A binder for this site has to cover greasy side chains while accommodating the charges scattered among them. The target is a stress-response A/B barrel domain-containing protein from Actinomycetes, and its helical surface mixes phenylalanine and leucine with aspartate, glutamate and arginine, which are costly to bury without a partner.

Target sequence: MIRNVVLGRIDPDATEEVRFGLDTGLLGLAGMRPAGLVGPMRIGFDAGLREGGWSFAITNDWVDAAAYQAYDVDPEHGEFRALVGRACLEVARVQFETPDLPPDDHDPALPTDPEPLGL

Starting nanobody: QVQLVESGGGLVQPGGSLRLSCAASGSILWLLLLGWYRQAPGEQRESVASMPFSGRLQYADSVKGRFTISRDNAKNTVALQMNSLKPEDTAVYYCHAIRLVGKKKTDYWGQGTQVTVSS

All structures here come from models, and every effect on binding is computed from them rather than measured. Numbering runs sequentially along each chain, without an antibody scheme. Substitutions are always in the binder, and the residues they contact are the target's. Each mutant is built on the working design, the best so far, and compared with it.

## Mutant 1

G26Q, Q58K, L100V and G102A span the CDR loops. Binder G26 has no steady contact, Q58 hydrogen-bonds to target E16, L100 rests against T24 and L27, and G102 grazes G28, E76 and F80. Given these substitutions, the model expects greatly diminished binding.

The pose shifts. K58 forms a salt bridge with E16, but Q26, V100 and A102 hold no steady contact. Valine may be too short to reach the helix from position 100.

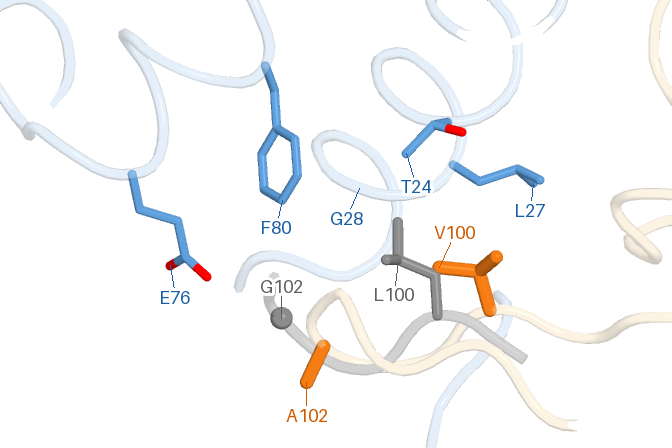
L100V and G102A near target T24, L27, G28, E76 and F80, with old side chains gray, new ones orange and target residues blue. These views use one predicted model apiece and draw its polar contacts as dashes; the text counts only contacts that most of the models share.

## Mutant 2

This mutant combines W30K, L32F, G102R and K105P. Binder W30 lies against target I43 and D113, hydrogen-bonding to the latter's backbone. L32 touches F20, D23, T24 and L27, G102 skims the surface, and K105 leans on F20. Assessed in the model, it badly underperforms the working design.

No reliable pose emerges. Phenylalanine could crowd the space L32 fills, or proline could distort CDR3.

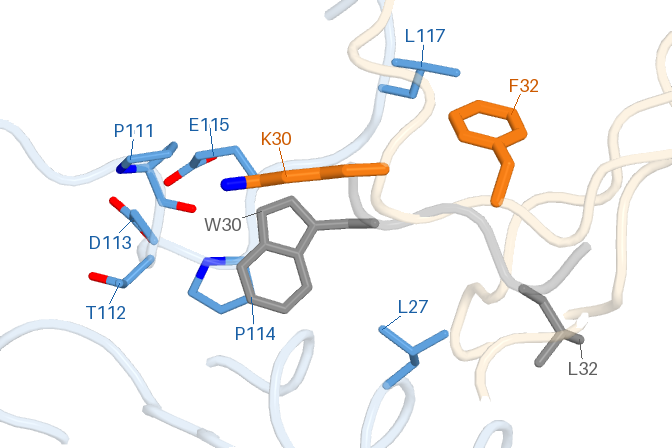
W30K and L32F laid onto the earlier pose, near target L27, D113 and L117.

## Mutant 3

L33A and R99Q alter marginal contacts: binder L33 brushes target F20, and R99 brushes P116, L117 and L119. In a word, the prediction is neutral.

A33 still grazes F20, while Q99 has no steady partner. Neither original side chain seems to contribute much in this pose. The starting nanobody remains the working design.

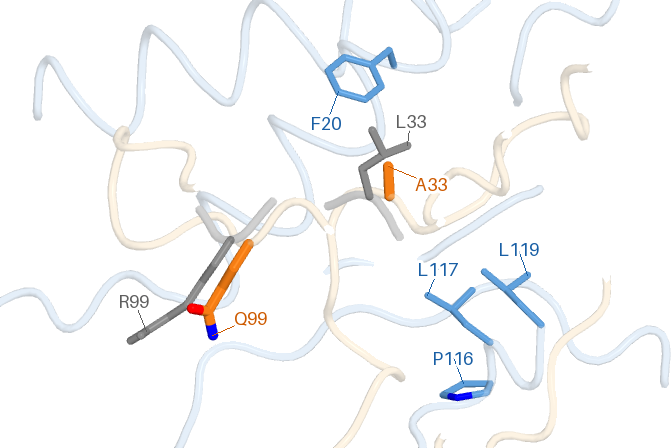
R99Q and L33A with target F20, P116, L117 and L119.

## Mutant 4

Consider F53Y with L100V. Binder F53 sits against target D23, L27, I43 and F45, its backbone hydrogen-bonded to D23, and L100 covers T24 and L27. Relative to the working design, predicted affinity is lowered.

Y53 keeps only its packing against D23 and L27, and V100 again loses touch. The added hydroxyl may suit this largely nonpolar patch poorly, though the shorter valine could equally explain the decline.

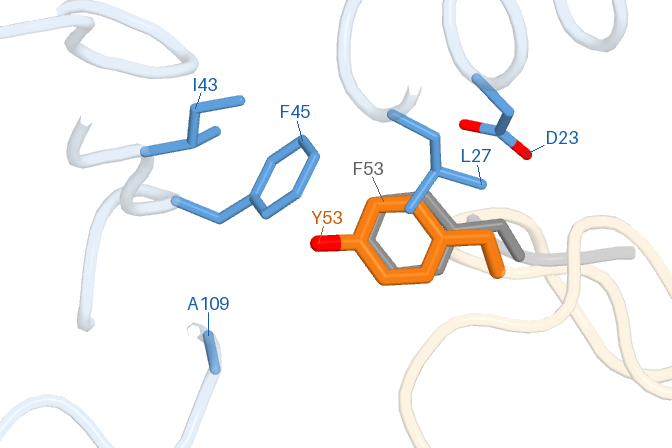
F53Y beside target D23, L27, I43 and F45.

## Mutant 5

G26S, L31T and P52S each introduce a hydroxyl. Binder G26 has no steady partner, L31 lightly touches target L27 and L117, and P52 grazes D23. Predicted affinity goes down.

S52 gains a hydrogen bond to D23, but the pose moves. Binder F53 loses its backbone bond to D23, L100 leaves L27, and K103 loses its salt bridge with E79. The new bond apparently fails to repay these losses.

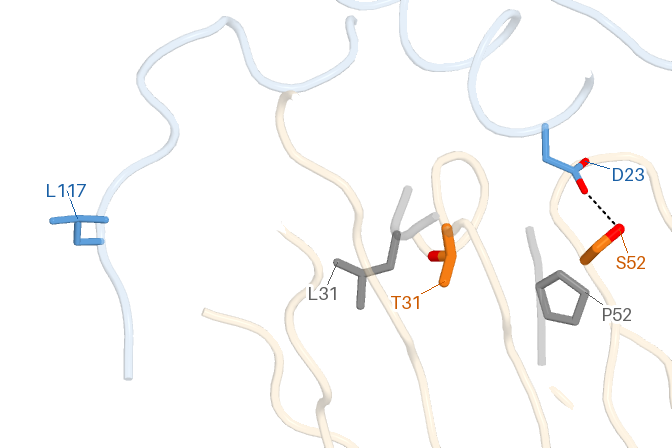
L31T and P52S with target D23 and L117.

## Mutant 6

The substitutions are S54V and R99W. Binder S54 hydrogen-bonds to target R19 and D23 through side chain and backbone, and touches F45. R99 skims P116, L117 and L119. Given this pair, expected binding is sharply diminished.

The model cannot place the binder with confidence. Valine has no hydroxyl to offer those charged residues, a plausible cause, although the bulky tryptophan may contribute.

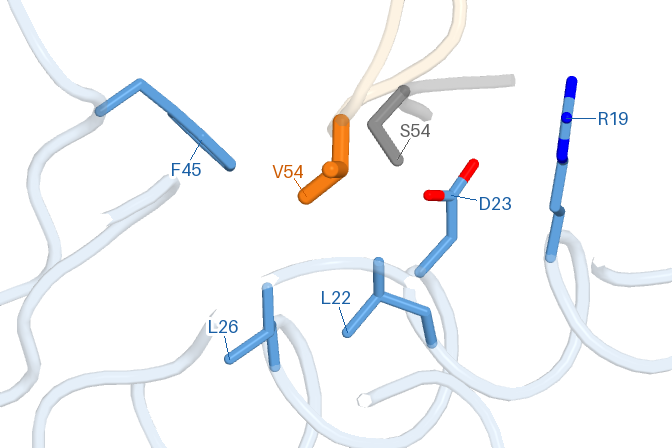
S54V among target R19, L22, D23, L26 and F45.

## Mutant 7

Here L32N accompanies F53I and K103Y. Binder L32 and F53 both contact target D23 and L27, while K103 pairs with E79 and lies against F80. Assessed computationally, the mutant falls far short of the working design.

Its pose is uncertain. Making a nonpolar contact polar, removing an aromatic ring and giving up a salt bridge could each be costly.

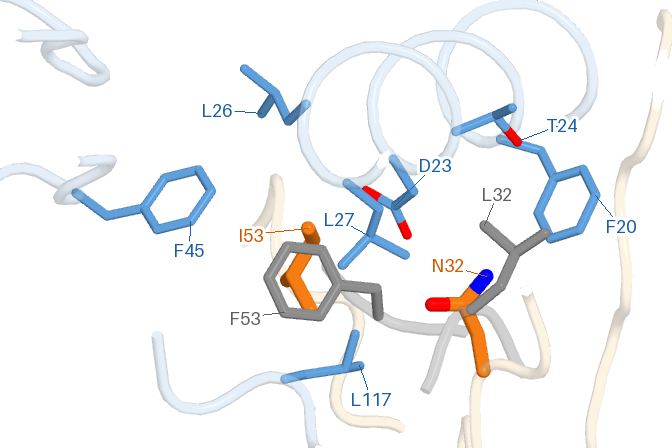
F53I and L32N near target F20, D23, T24, L27 and F45.

## Mutant 8

I28T and L29M change binder residues without steady contacts, while F53L and S54G change the pair that grips target D23 and F45. The prediction, summed up, is much worse.

No dependable pose is found. Losing the ring and the hydroxyl together is the likelier explanation, though the CDR1 substitutions could affect loop shape.

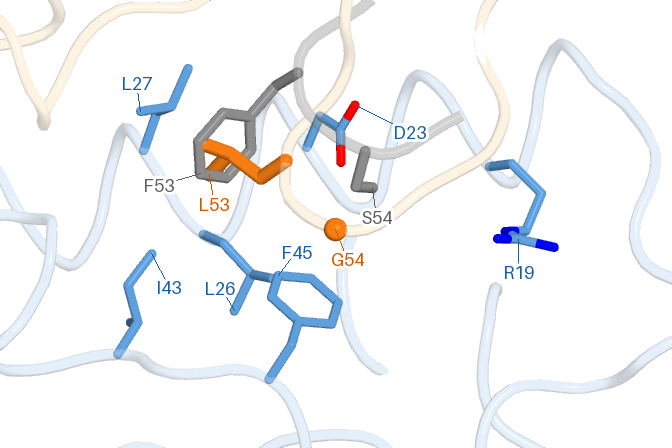
F53L and S54G with target R19, D23, L27, I43 and F45.

## Mutant 9

Consider W30S with L31M. Binder W30 contacts target I43 and D113, including the backbone hydrogen bond, and L31 brushes L27 and L117. Relative to the working design, modelled affinity is raised.

The pose shifts, leaving S30 and M31 only grazing L27. The contacts do not explain the gain, but the tryptophan's interactions appear dispensable. Both substitutions enter the working design.

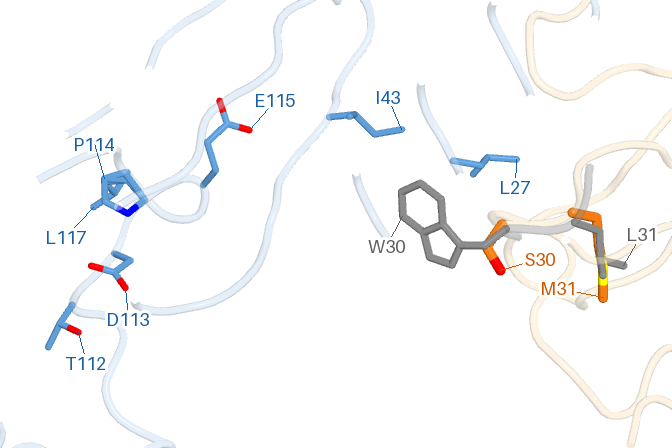
W30S and L31M near target L27, I43, D113 and L117.

## Mutant 10

This mutant carries L32H, L33F, Q58P and G102R. Binder L32 nestles among target F20, D23, T24 and L27. The others make glancing contact, L33 with F20, Q58 with E16, and G102 with G28, E76 and F80. Predicted affinity drops steeply.

There is no trustworthy pose. Histidine may fit the leucine's place poorly, but proline or arginine could also disrupt the binder's shape.

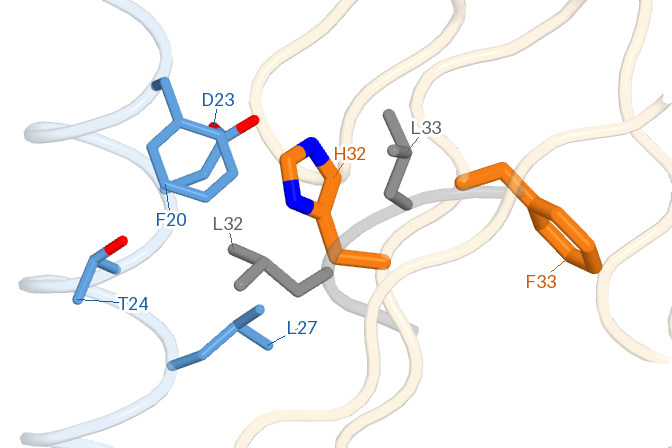
L32H and L33F beside target F20, D23, T24 and L27.

## Mutant 11

F53L, R56Y, L100F and G102V arrive together. Binder F53 contacts target D23, L27, I43 and F45, R56 has no steady partner, L100 covers T24 and L27, and G102 skims G28, E76 and F80. Given these changes, the model expects strongly diminished binding.

The pose is unresolved, so blame is hard to assign. Positions 53 and 102 are suspects, since every mutant altering either has scored poorly.

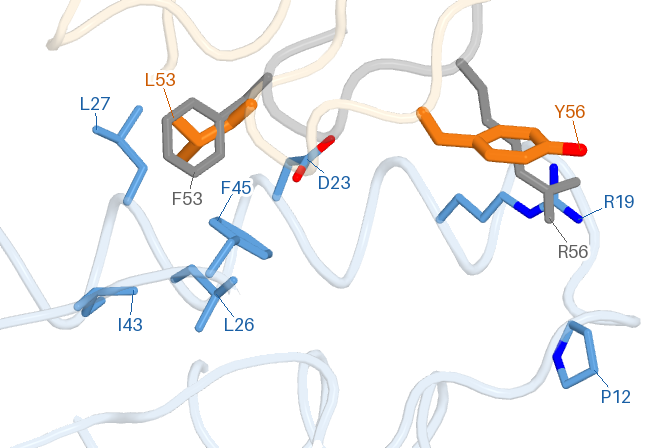
F53L and R56Y with target R19, D23, L27, I43 and F45.

## Mutant 12

The substitutions are L32I, P52R, L100P and K105R. Binder L32 and L100 share target T24 and L27, P52 grazes D23, and K105 brushes F20 and T24. Assessed in the model, this binder greatly underperforms the working design.

Again no convincing pose appears. Arginine may be too large at 52, and proline or isoleucine may spoil the leucines' fit against the helix.

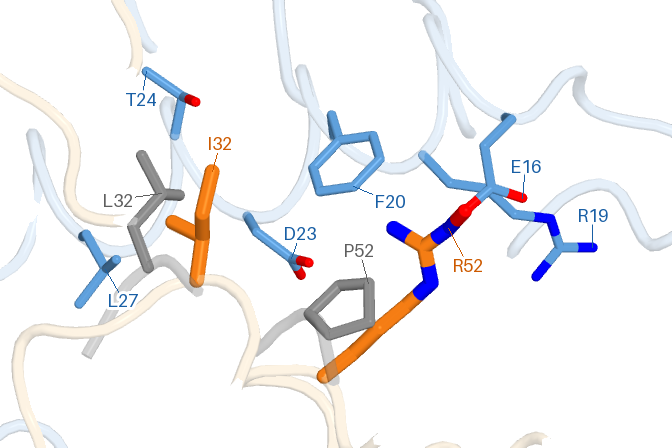
L32I and P52R near target R19, F20, D23, T24 and L27.

## Mutant 13

P52G comes with R56Y, L100F and K105F. Binder P52 grazes target D23, R56 lacks a steady contact, L100 rests on T24 and L27, and K105 brushes F20 and T24. In a word, the prediction is better.

In a shifted pose, Y56 lies against E16 and R19, F100 against T24 and F80, and F105 against F20, while G52 still grazes D23. Binder F53 trades I43 for L26, and S54 loses its backbone bond to R19. The rings probably help by covering exposed nonpolar surface, though none can be credited alone. All four substitutions are kept. R56Y and L100F also appear in mutant 11, so their companions evidently matter.

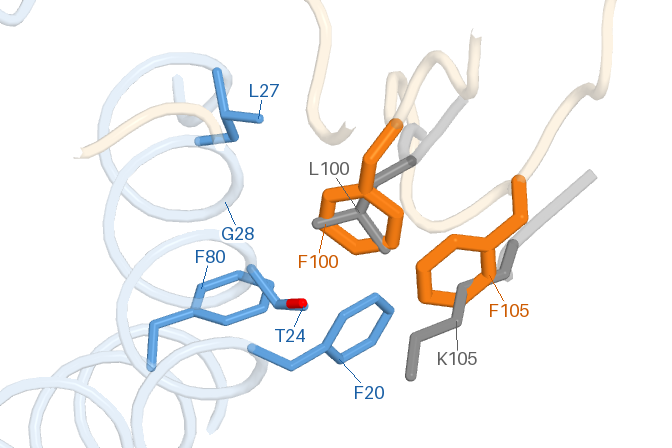
L100F and K105F with target F20, T24, L27, G28 and F80.

## Mutant 14

Consider Y56R, Q58L, F100L and F105I. Binder Y56 contacts target E16 and R19, Q58 contacts E16, F100 spans T24 and F80, and F105 meets F20. Relative to the working design, predicted affinity is greatly lowered.

The pose shifts. R56 hydrogen-bonds to the backbone of T15 but brings its positive charge near R19. L58 keeps E16, L100 retains only T24, and I105 has no steady contact. Charge repulsion and lost aromatic packing are both plausible causes.

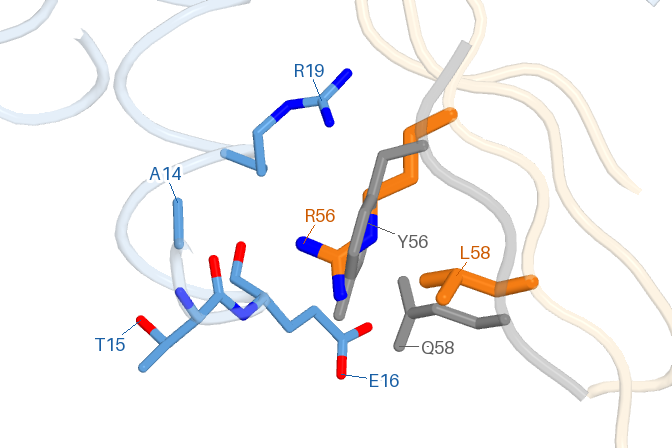
Y56R and Q58L beside target A14, T15, E16 and R19.

## Mutant 15

This mutant combines L29A, Q58V and I98L. Binder L29 and I98 have no steady contact, and Q58 rests against target E16. Predicted affinity goes up.

With another shift in pose, L98 reaches F20 and V58 stays against E16, while A29 remains without a steady partner. Leucine's different branching may complete the packing around F20, though its effect is not isolated. All three substitutions join the working design.

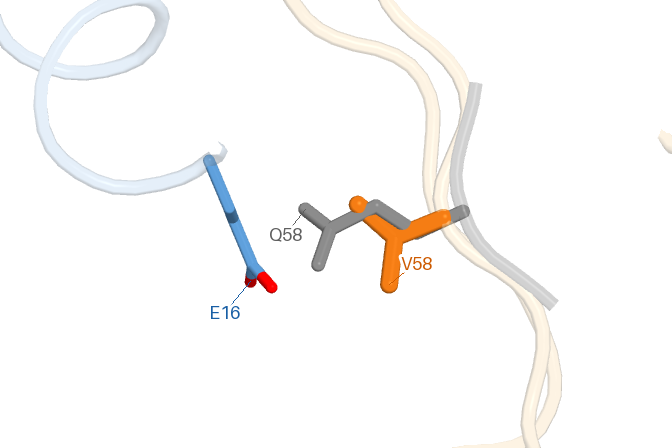
Q58V beside target E16.

## Mutant 16

The substitutions are L33M, S54T and F105I. Binder L33 and F105 both contact target F20, and S54 hydrogen-bonds to R19 and D23. Given this set, the model expects markedly diminished binding.

T54 preserves the hydrogen bonds and adds contact with L22, and M33 stays on F20. However, the pose moves, I105 only grazes F20, and binder L98 loses it. Thinner coverage of F20 may outweigh new contacts elsewhere, or threonine's extra methyl may displace CDR2.

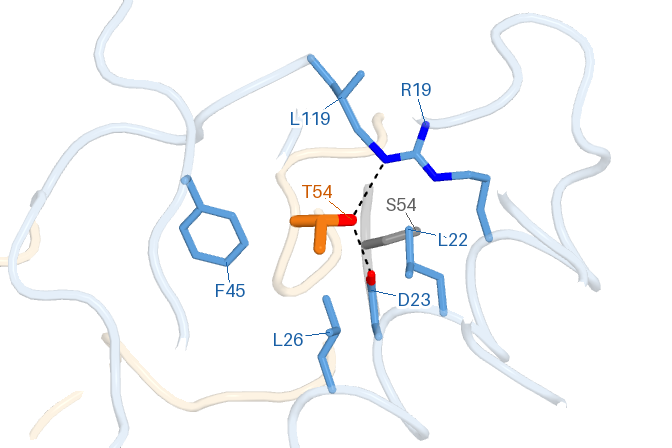
S54T among target R19, L22, D23, L26 and F45.

## What this target wants

The best design is mutant 15, carrying L29A, W30S, L31M, P52G, R56Y, Q58V, I98L, L100F and K105F. It is predicted to bind far better than the starting nanobody, with a confidently modelled interface.

Final sequence: QVQLVESGGGLVQPGGSLRLSCAASGSIASMLLLGWYRQAPGEQRESVASMGFSGYLVYADSVKGRFTISRDNAKNTVALQMNSLKPEDTAVYYCHALRFVGKKFTDYWGQGTQVTVSS

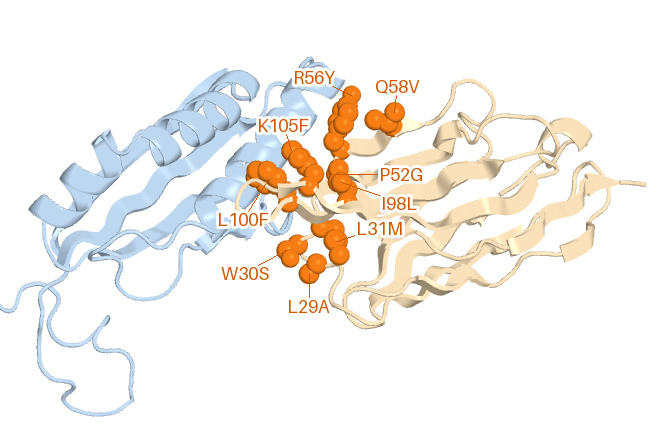
The whole final complex, with the target pale blue, the binder pale orange and side chains that differ from the start as orange spheres.

The predictions favor nonpolar coverage of the target's helices. Binder L32, L33, L98 and F105 surround target F20, F100 bridges T24 and F80, and F53 covers L26, L27 and F45. Leucine suits 32 and 98, and aromatic rings suit 53, 100 and 105.

The target's charges call for a small hydroxyl at binder 54 to bond with R19 and D23, the backbone of 53 to bond with D23, and lysine at 103 to pair with E79. Y56 and V58 lie against E16, with the tyrosine also covering R19.

The predictions argue against replacing L32, F53, S54 or G102, shortening position 100, putting isoleucine at 105, or placing positive charge beside target R19. Because substitutions were always tested in groups, these preferences remain inferences.